The starting design is a 120-residue nanobody modelled against an imelysin-like domain-containing protein from Caulobacterales. Every structure and binding effect described here is predicted by computation, not measured.

Target: MHVEDDQIVAADALAWWDPNVLIAANIVPATGLATDYLNVFNEAVMLFGLLGDMPDMIDELRQWEPLTYEQHFARSGFQAKELAILAYQNADPAIKAPFDALSQSTCDLLQTAIGTAQSLITAGSPLDDFIAETTMALQSAIMELDGMVHGGTAGGQDDIDALFD

Starting design: QVKLQQSGGGLVQPGGSLRLSCAASESIFRNSLVGWYRQAPGNQRELVATISSSGRAFYADSVKGRFTISRDNAKNTVYLQMNNLEPGDTAVYYCNLKAYDESNRRLTYWGQGTQVTVSS

Predicted complex (target, then binder):
């Protein structure tokens, strides 16, 4: 029994290569990535931005969990989570490697920011400048991740119609 | 373009109750954070209550135990149940929705405002 046979069976479980299947599942065909992963960050960053108004939100933020792409989908209610993981596993390494690196550094930034915010709150220190600066950095990182999901960084827009030629 | 349509305000006696509603014109609740702010004349707009996409609610100290925020994602609607109202609750109440669009851009929307007046 060859290892190649096992991989062929695993790859045939879902039509990860079919652009129409990917589009229907909200996965970008050009990259094999889904914007749904950004939900790991999105609400936490919104709550972080409101800490000046309601510091008690820090208790919710301290429960925030950094997740890899695969961890996020494996644990999610995303309808096509198995397809999302399979498409990611088969994604071009030139896309996947920088995406994974930025995802990790964004997770690290948010974890550090939550810890720092807790320390400032405990000390009774001013929060507003830290929150504003850190929120901007997080939003910039999330925008860059979003650009990688859609296959471009500089002025790029994936042309979905080109996938049907 | 999301529009937030508010309803449910009015005049009530101290100790009374009101329920505010805020309906979104479009289904944009993916990772939405929805809340209520209020503004009394001469004051800054202040956050009163907010509810996360998972349904966790947060309240300003001045309204804890008296106000309840809730959301119905199927109806694209957020509610604020206000009990044991006090004259200090008199303000224009605004719903607020923070969300991400299909391009993952962060968006903020405000309702038109609903007057709540607590007086004898």
């Amino acid at each position: 029994m060859h290892v190649e046979d096992d991989q062929i069976v695993a790859a045939d479980a879902l039509a990860w290569w079919d652009p129409n299947v990917l589009i229907a599942a909200n996965i970008v065909p050009a990259t094999g990535l889904a914007t749904d992963y950004l939900n790991v960050f999105n609400e936490a960053v919104m709550l972080f931005g409101l800490l000046g108004d309601m510091p008690d939100m820090i208790d919710e933020l301290r429960q925030w969990e950094p997740l890899t792409y695969e961890q996020h989908f494996a644990r999610s209610g995303f309808q096509a989570k198995e397809l999302a993981i399979l498409a990611y596993q088969n994604a071009d390494p030139a896309i996947k490697a920088p995406f994974d690196a930025l995802s990790q550094s964004t997770c690290d930034l948010l974890q550090t920011a939550i810890g720092t915010a807790q320390s400032l709150i405990t000390a009774g220190s001013p929060l507003d400048d830290f929150i504003a600066e850190t929120t901007m950095a997080l939003q910039s990182a999330i925008m860059e991740l979003d650009g990688m999901v859609h296959g471009g960084t500089a002025g790029g827009q994936d042309d979905i119609d080109a996938l049907f030629d | 373009q999301v529009k937030l349509q508010q309803s449910g305000g009015g005049l009530v006696q101290p100790g009374g109750s009101l329920r505010l509603s805020c309906a979104a014109s479009e289904s944009i609740f993916r990772n939405s954070l929805v809340g209520w702010y209020r503004q009394a004349p001469g004051n800054q707009r202040e956050l009163v209550a907010t509810i996360s996409s998972s349904g966790r609610a947060f309240y300003a100290d001045s309204v804890k135990g008296r106000f309840t925020i809730s959301r119905d994602n199927a109806k694209n609607t957020v509610y604020l149940q206000m009990n044991n109202l006090e004259p200090g609750d008199t303000a224009v109440y605004y719903c607020n929705l923070k969300a991400y669009d299909e391009s993952n851009r962060r968006l903020t929307y405000w309702g038109q405002g609903t007057q709540v007046t607590v007086s004898s």

Numbering is sequential along each chain, without an antibody scheme. The binder sits on a largely helical surface. Its CDR1 residue L33 rests on target M46 and L47, CDR2 meets target E43, M57 and E60, and CDR3 reaches target L38, N42, M46 and D146. The framework lies over target D53, M54 and D56. Each trial edits the best binder so far, called the baseline.

Trial 1 makes R30H, N31S and R56H. Binder R30 has no stable contact, N31 grazes target N39, and R56 forms a salt bridge with target E60 and a hydrogen bond with Q63. How do these edits alter predicted recognition of the target?

Result: Predicted recognition is essentially unchanged, and the baseline stays. H56 hydrogen-bonds to target E60, which may stand in for the salt bridge. Neither H30 nor S31 holds a contact.

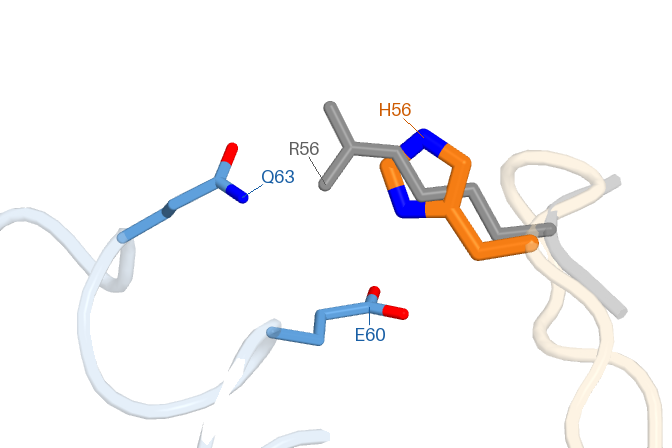
R56H beside target E60 and Q63, with the old side chain gray, the new one orange and target residues blue. The close-ups each come from a single predicted structure, whose polar contacts are dashed; some don't hold up in repeat predictions, and the text doesn't count them.

Trial 2 makes S52Y, S53F and N104D. Both serines lie by target E43, with S53 hydrogen-bonded to it. Binder N104 touches target L38 and D146 and hydrogen-bonds to N42. How does predicted binding shift, if at all?

Result: It shifts far downward in the prediction, and the edits are dropped. No reliable pose emerges. Two rings may crowd target E43, and D104 may repel target D146, but the causes cannot be separated.

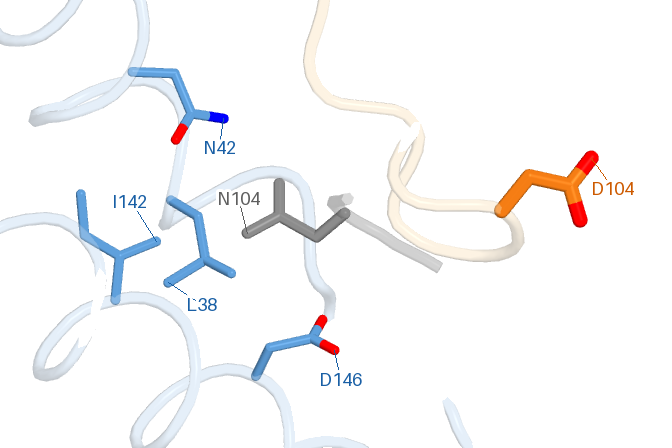
N104D laid onto the earlier pose, near target L38, N42, I142 and D146.

Trial 3 makes S52T, K98S and R106F. The old residues only brush the target: S52 at E43, K98 at M46 and L50, and R106 at M46 and Q139. Is this bad news for predicted binding?

Result: No, the prediction is good news, and this becomes the baseline. T52 packs against target E43 and L47, and F106 against M46 and Q139, while S98 skims M46. Binder L33 gains target L50, and Y100 gains target Q139 and I142. Fuller nonpolar packing probably helps, though no single edit can be credited.

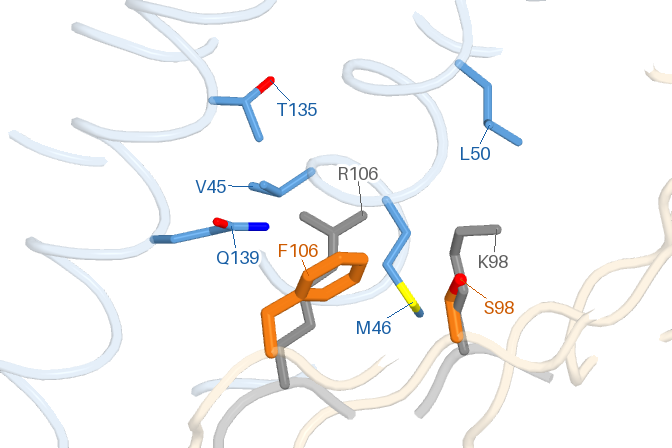
R106F and K98S near target M46, L50 and Q139.

Trial 4 makes F106L, replacing the ring on target M46 and Q139. Does it hurt predicted binding?

Result: No, predicted binding is essentially unchanged, and F106 stays. L106 keeps both partners, although binder Y100 loses target Q139 and I142. An aliphatic side chain apparently serves about as well as a ring.

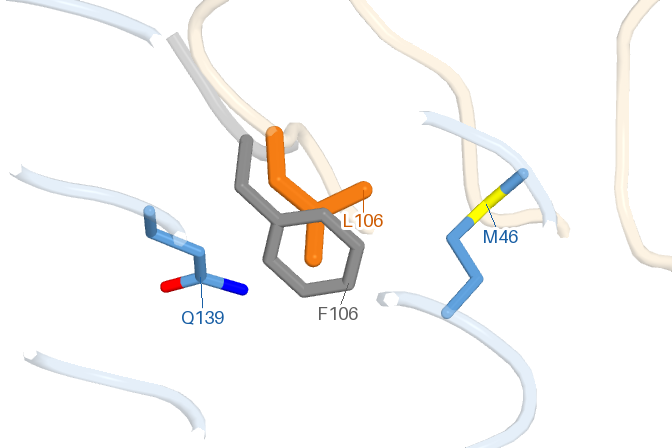
F106L beside target M46 and Q139.

Trial 5 makes L33A, Y100F and S103P. Binder L33 covers target M46, L47 and L50, Y100 lies on target N42, M46, Q139 and I142, and S103 grazes target M143 and D146. Is this an upgrade?

Result: No, it is a predicted downgrade and is discarded. The pose moves: A33 meets target E43 and M46, F100 meets L38 and I142, and P103 has no steady partner. Binder N104 loses its hydrogen bond to target N42. Shrinking L33 may loosen the hydrophobic centre, but the other edits could also contribute.

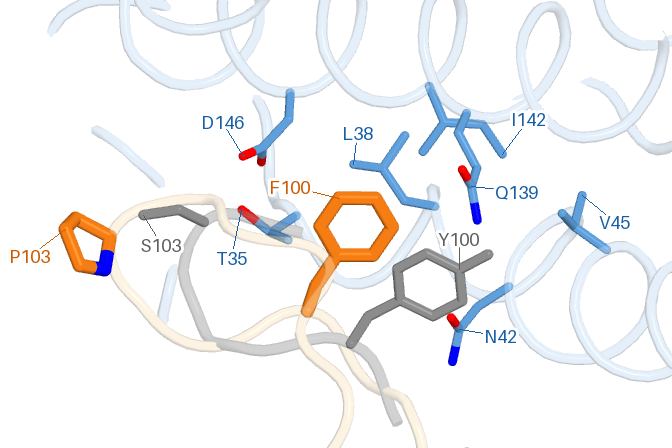
Y100F and S103P near target L38, N42, I142 and D146.

Trial 6 makes Y59V and S103Q. Binder Y59 only skims target M54, as S103 does target M143 and D146. Does the pair reduce predicted binding?

Result: No, predicted binding holds, and the baseline stays. V59 still grazes target M54 and Q103 grazes D146, so there seems to be little gained or lost.

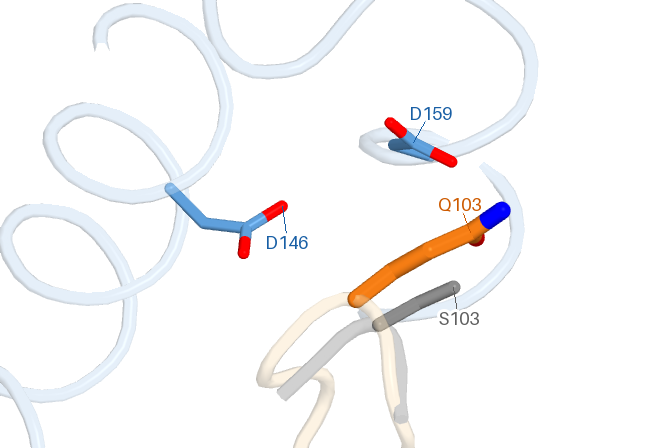
S103Q near target D146 and D159.

Trial 7 makes S98K, restoring lysine where serine brushes target M46. How does this alter predicted recognition?

Result: Predicted recognition improves, and K98 joins the baseline. It touches target M46 and L50 only lightly, and binder Y100 loses target Q139, so the contacts do not explain the gain. By inference, trial 3 owed its improvement to S52T, R106F or both.

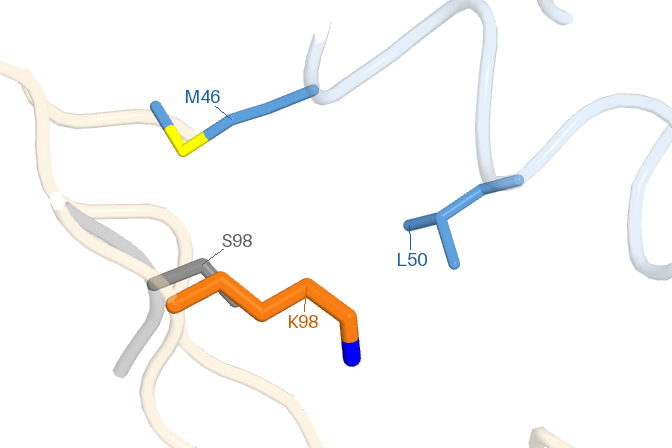
S98K beside target M46 and L50.

Trial 8 makes N104V. Binder N104 now packs against target L38, I142 and D146 and hydrogen-bonds to N42 and D146. Which way, if any, does predicted binding move?

Result: The prediction moves downward, so N104 stays. V104 keeps the packing but loses both hydrogen bonds. Binder Y100 also loses target I142, and R105 loses target M143. This partly polar site seems to need the amide, which can both donate and accept hydrogen bonds.

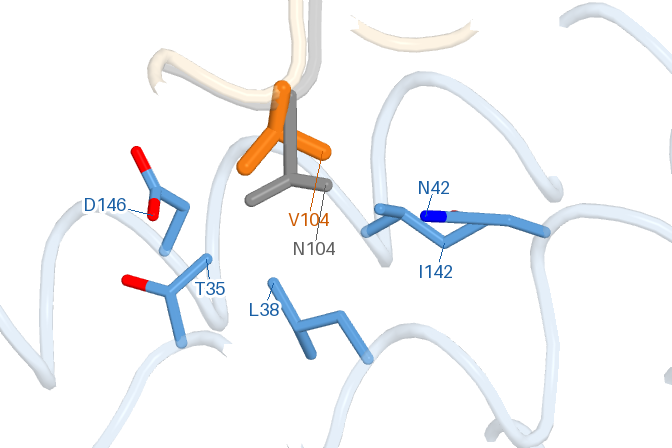
N104V among target L38, N42, I142 and D146.

Trial 9 makes L33N and Y100L. Binder L33 rests on target M46, L47 and L50, and Y100 on target N42, M46 and I142. Is the pair bad news for predicted binding?

Result: Yes, the prediction is bad news, and both are dropped. N33 keeps only target M46, and L100 loses I142. New contacts, including a hydrogen bond from binder Y37 to target D53, do not compensate. Either edit could matter, as both reduce coverage of nonpolar surface.

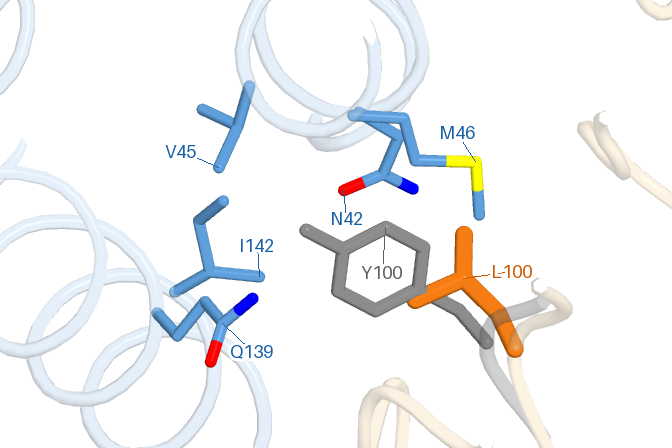
Y100L near target N42, M46 and I142.

Trial 10 makes T52R, where threonine lies against target E43 and L47. Does it hurt predicted binding?

Result: No, predicted binding is about the same, and T52 stays. R52 keeps that packing and forms salt bridges with target E43 and E60, but binder S53 loses a hydrogen bond to E43. That loss and the cost of drawing charges out of water may cancel the benefit.

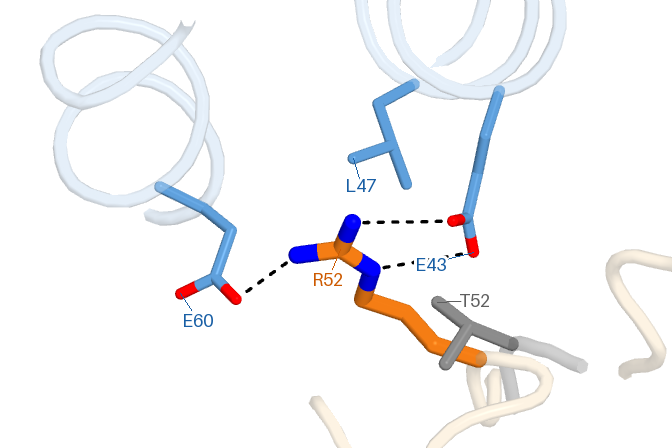
T52R beside target E43, L47 and E60.

Trial 11 makes Y59S, N104L and F106L. Binder Y59 grazes target M54, N104 hydrogen-bonds to target N42 and D146, and F106 covers target M46 and Q139. Does this improve on the baseline?

Result: No, it is a large predicted downgrade and is discarded. L104 loses both hydrogen bonds and its contact with target L38, L106 keeps only M46, and S59 still grazes M54. Trials 4, 6 and 8 make N104L the likeliest cause, though the combination may deepen the loss.

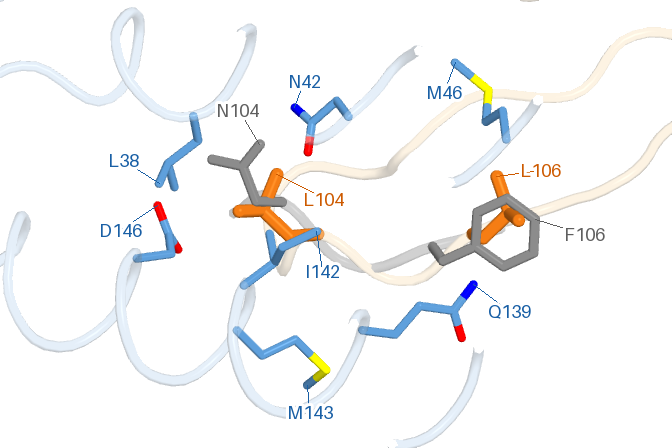
N104L and F106L near target N42, M46, I142 and D146.

Trial 12 makes A99N and S103R. Binder A99 brushes target M46, and S103 brushes target D146. Does the pair reduce predicted binding?

Result: No, it increases predicted binding, and both edits enter the baseline. R103 forms a salt bridge with target D146 and packs against H150, while N99 still only skims M46. The long, positive side chain plausibly suits this acidic region, but a contribution from N99 cannot be excluded.

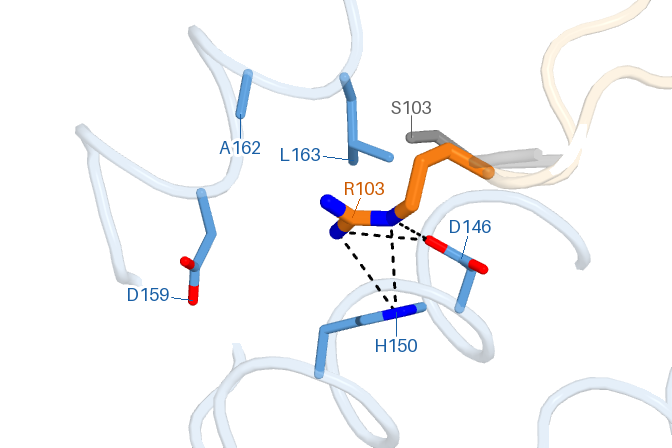
S103R near target D146, H150 and D159.

Trial 13 makes L33R and R103H. Binder L33 sits on target M46, L47 and L50, and R103 engages target D146 and H150. How is predicted recognition altered?

Result: Predicted recognition worsens sharply, and the baseline stays. R33 makes only glancing contact with target M46 and L47, whereas H103 hydrogen-bonds to D146 and still packs against H150. A charge on the hydrophobic patch is the likelier problem.

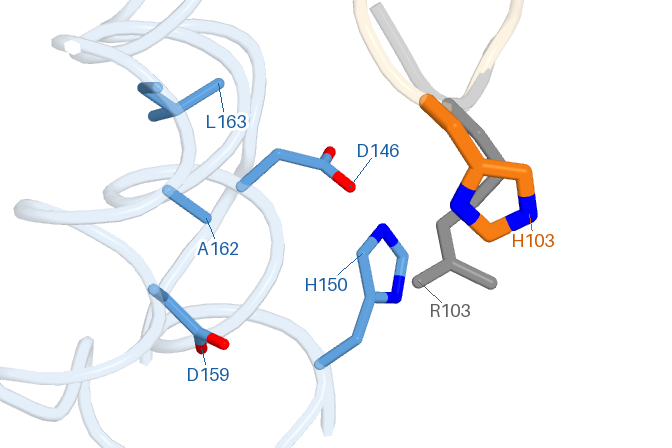
R103H near target D146 and H150.

Trial 14 makes F58L and Y59W. Binder F58 lies on target M54, M57 and E60, and Y59 grazes target M54 and D56. How does predicted binding shift, if at all?

Result: It hardly shifts in the prediction, so neither edit is kept. L58 packs against target D56, M57 and E60, and W59 only skims M54. Leucine seems large enough to cover much of the ring's site.

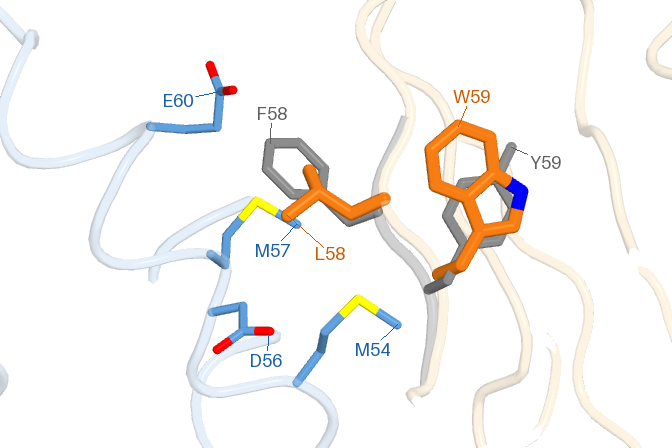
F58L and Y59W near target M54, D56, M57 and E60.

Trial 15 makes Y59P, Y100Q and R105Y. Binder Y59 brushes target M54 and D56, Y100 spans target N42, M46 and I142, and R105 has no stable partner. Is this bad news?

Result: Yes, predicted binding suffers, and the edits are dropped. Q100 keeps only target N42. Y105 gains target M143, and binder F106 gains N42 and V45, without making up the difference. Losing the ring at 100 is a plausible cause, though proline at 59 could also strain the backbone.

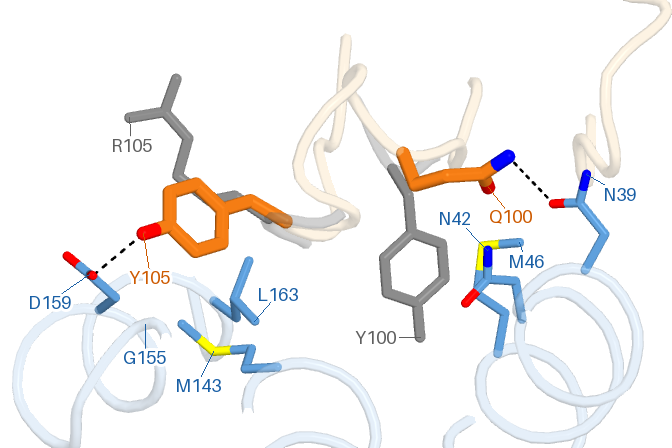
Y100Q and R105Y near target N42, M46 and M143.

Trial 16 makes R103H alone, replacing the arginine that pairs with target D146 and rests on H150. Does it hurt predicted binding?

Result: No, predicted binding is essentially unchanged, and R103 stays. H103 only grazes those two target residues, so the salt bridge appears dispensable and may not explain trial 12. This also points to L33R as the main cause of the loss in trial 13.

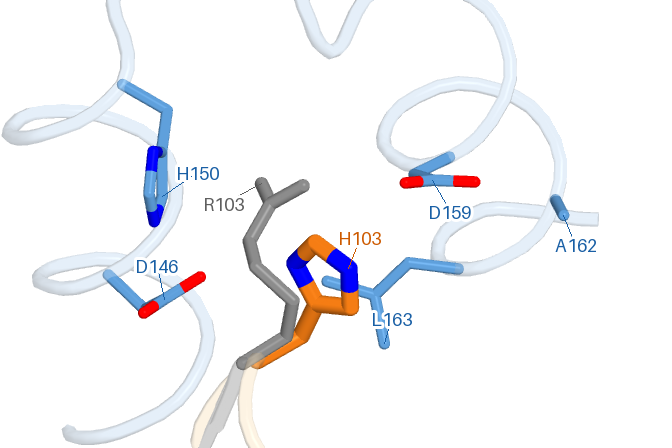
The single edit R103H beside target D146 and H150.

Trial 17 makes R56K, F58V and R103G. Binder R56 pairs with target E60, F58 covers target M54, M57 and E60, and R103 engages target D146 and H150. Is this an upgrade?

Result: No, it is a predicted downgrade and is discarded. K56 and G103 form no salt bridges, and V58 no longer reaches target E60. Each position tolerated another substitution earlier, so the cause may be these smaller side chains or several small losses adding up.

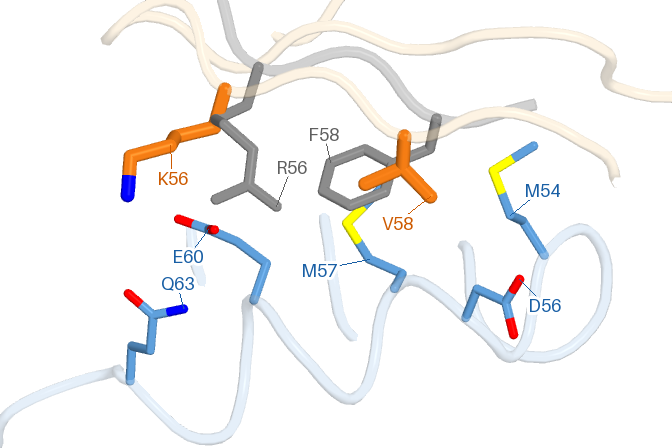
F58V and R56K near target M54, M57 and E60.

Trial 18 makes S53D, where serine hydrogen-bonds to target E43 through both side chain and backbone. Does it reduce predicted binding?

Result: No, predicted binding holds, and S53 stays. D53 of the binder loses those bonds and only skims target E43. The contacts do not explain why this is tolerated, particularly with two acids nearby.

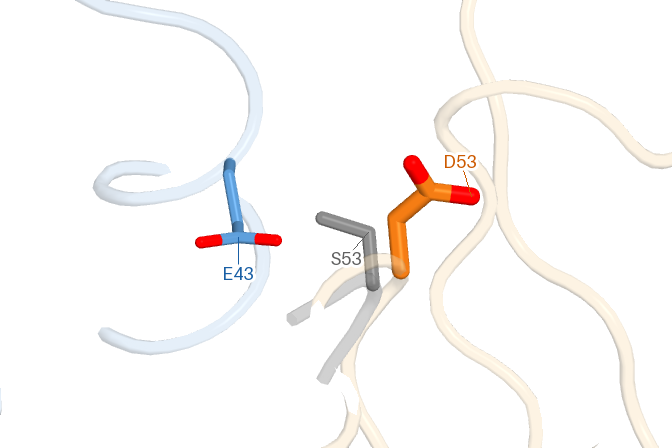
S53D beside target E43.

The overall best is the design from trial 12, carrying S52T, A99N, S103R and R106F. It is predicted to bind far better than the start, with a confidently modelled interface.

Final design: QVKLQQSGGGLVQPGGSLRLSCAASESIFRNSLVGWYRQAPGNQRELVATITSSGRAFYADSVKGRFTISRDNAKNTVYLQMNNLEPGDTAVYYCNLKNYDERNRFLTYWGQGTQVTVSS

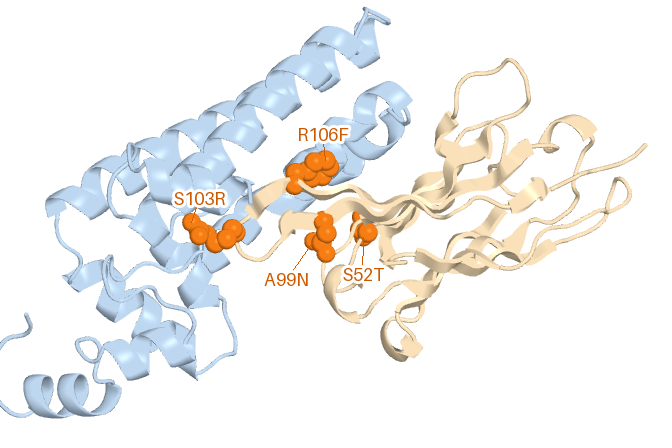
The final complex, target pale blue and binder pale orange, with side chains that differ from the start as orange spheres.

The predictions favor a binder that covers the hydrophobic patch at target M46, L47 and L50 while satisfying the polar groups beside it. They favor leucine at binder 33 and tyrosine at 100, although neither was edited alone. The clearest polar preference is asparagine at binder 104, hydrogen-bonded to target N42 and D146.

Among the other binder positions, the predictions favor lysine over serine at 98, and accept phenylalanine or leucine at 106 and 58, threonine or arginine at 52, and arginine or histidine at 103 and 56. N99 accompanies an improvement, but its role is unresolved. Positions 53 and 59 show some tolerance, and individual salt bridges count for less than their appearance suggests.

The edits to avoid, on these predictions, are small, polar or charged residues at 33, nonpolar replacements at 104, and loss of tyrosine at 100. The same goes for two combinations: rings at 52 and 53 with an acid at 104, and trimming 56, 58 and 103 together.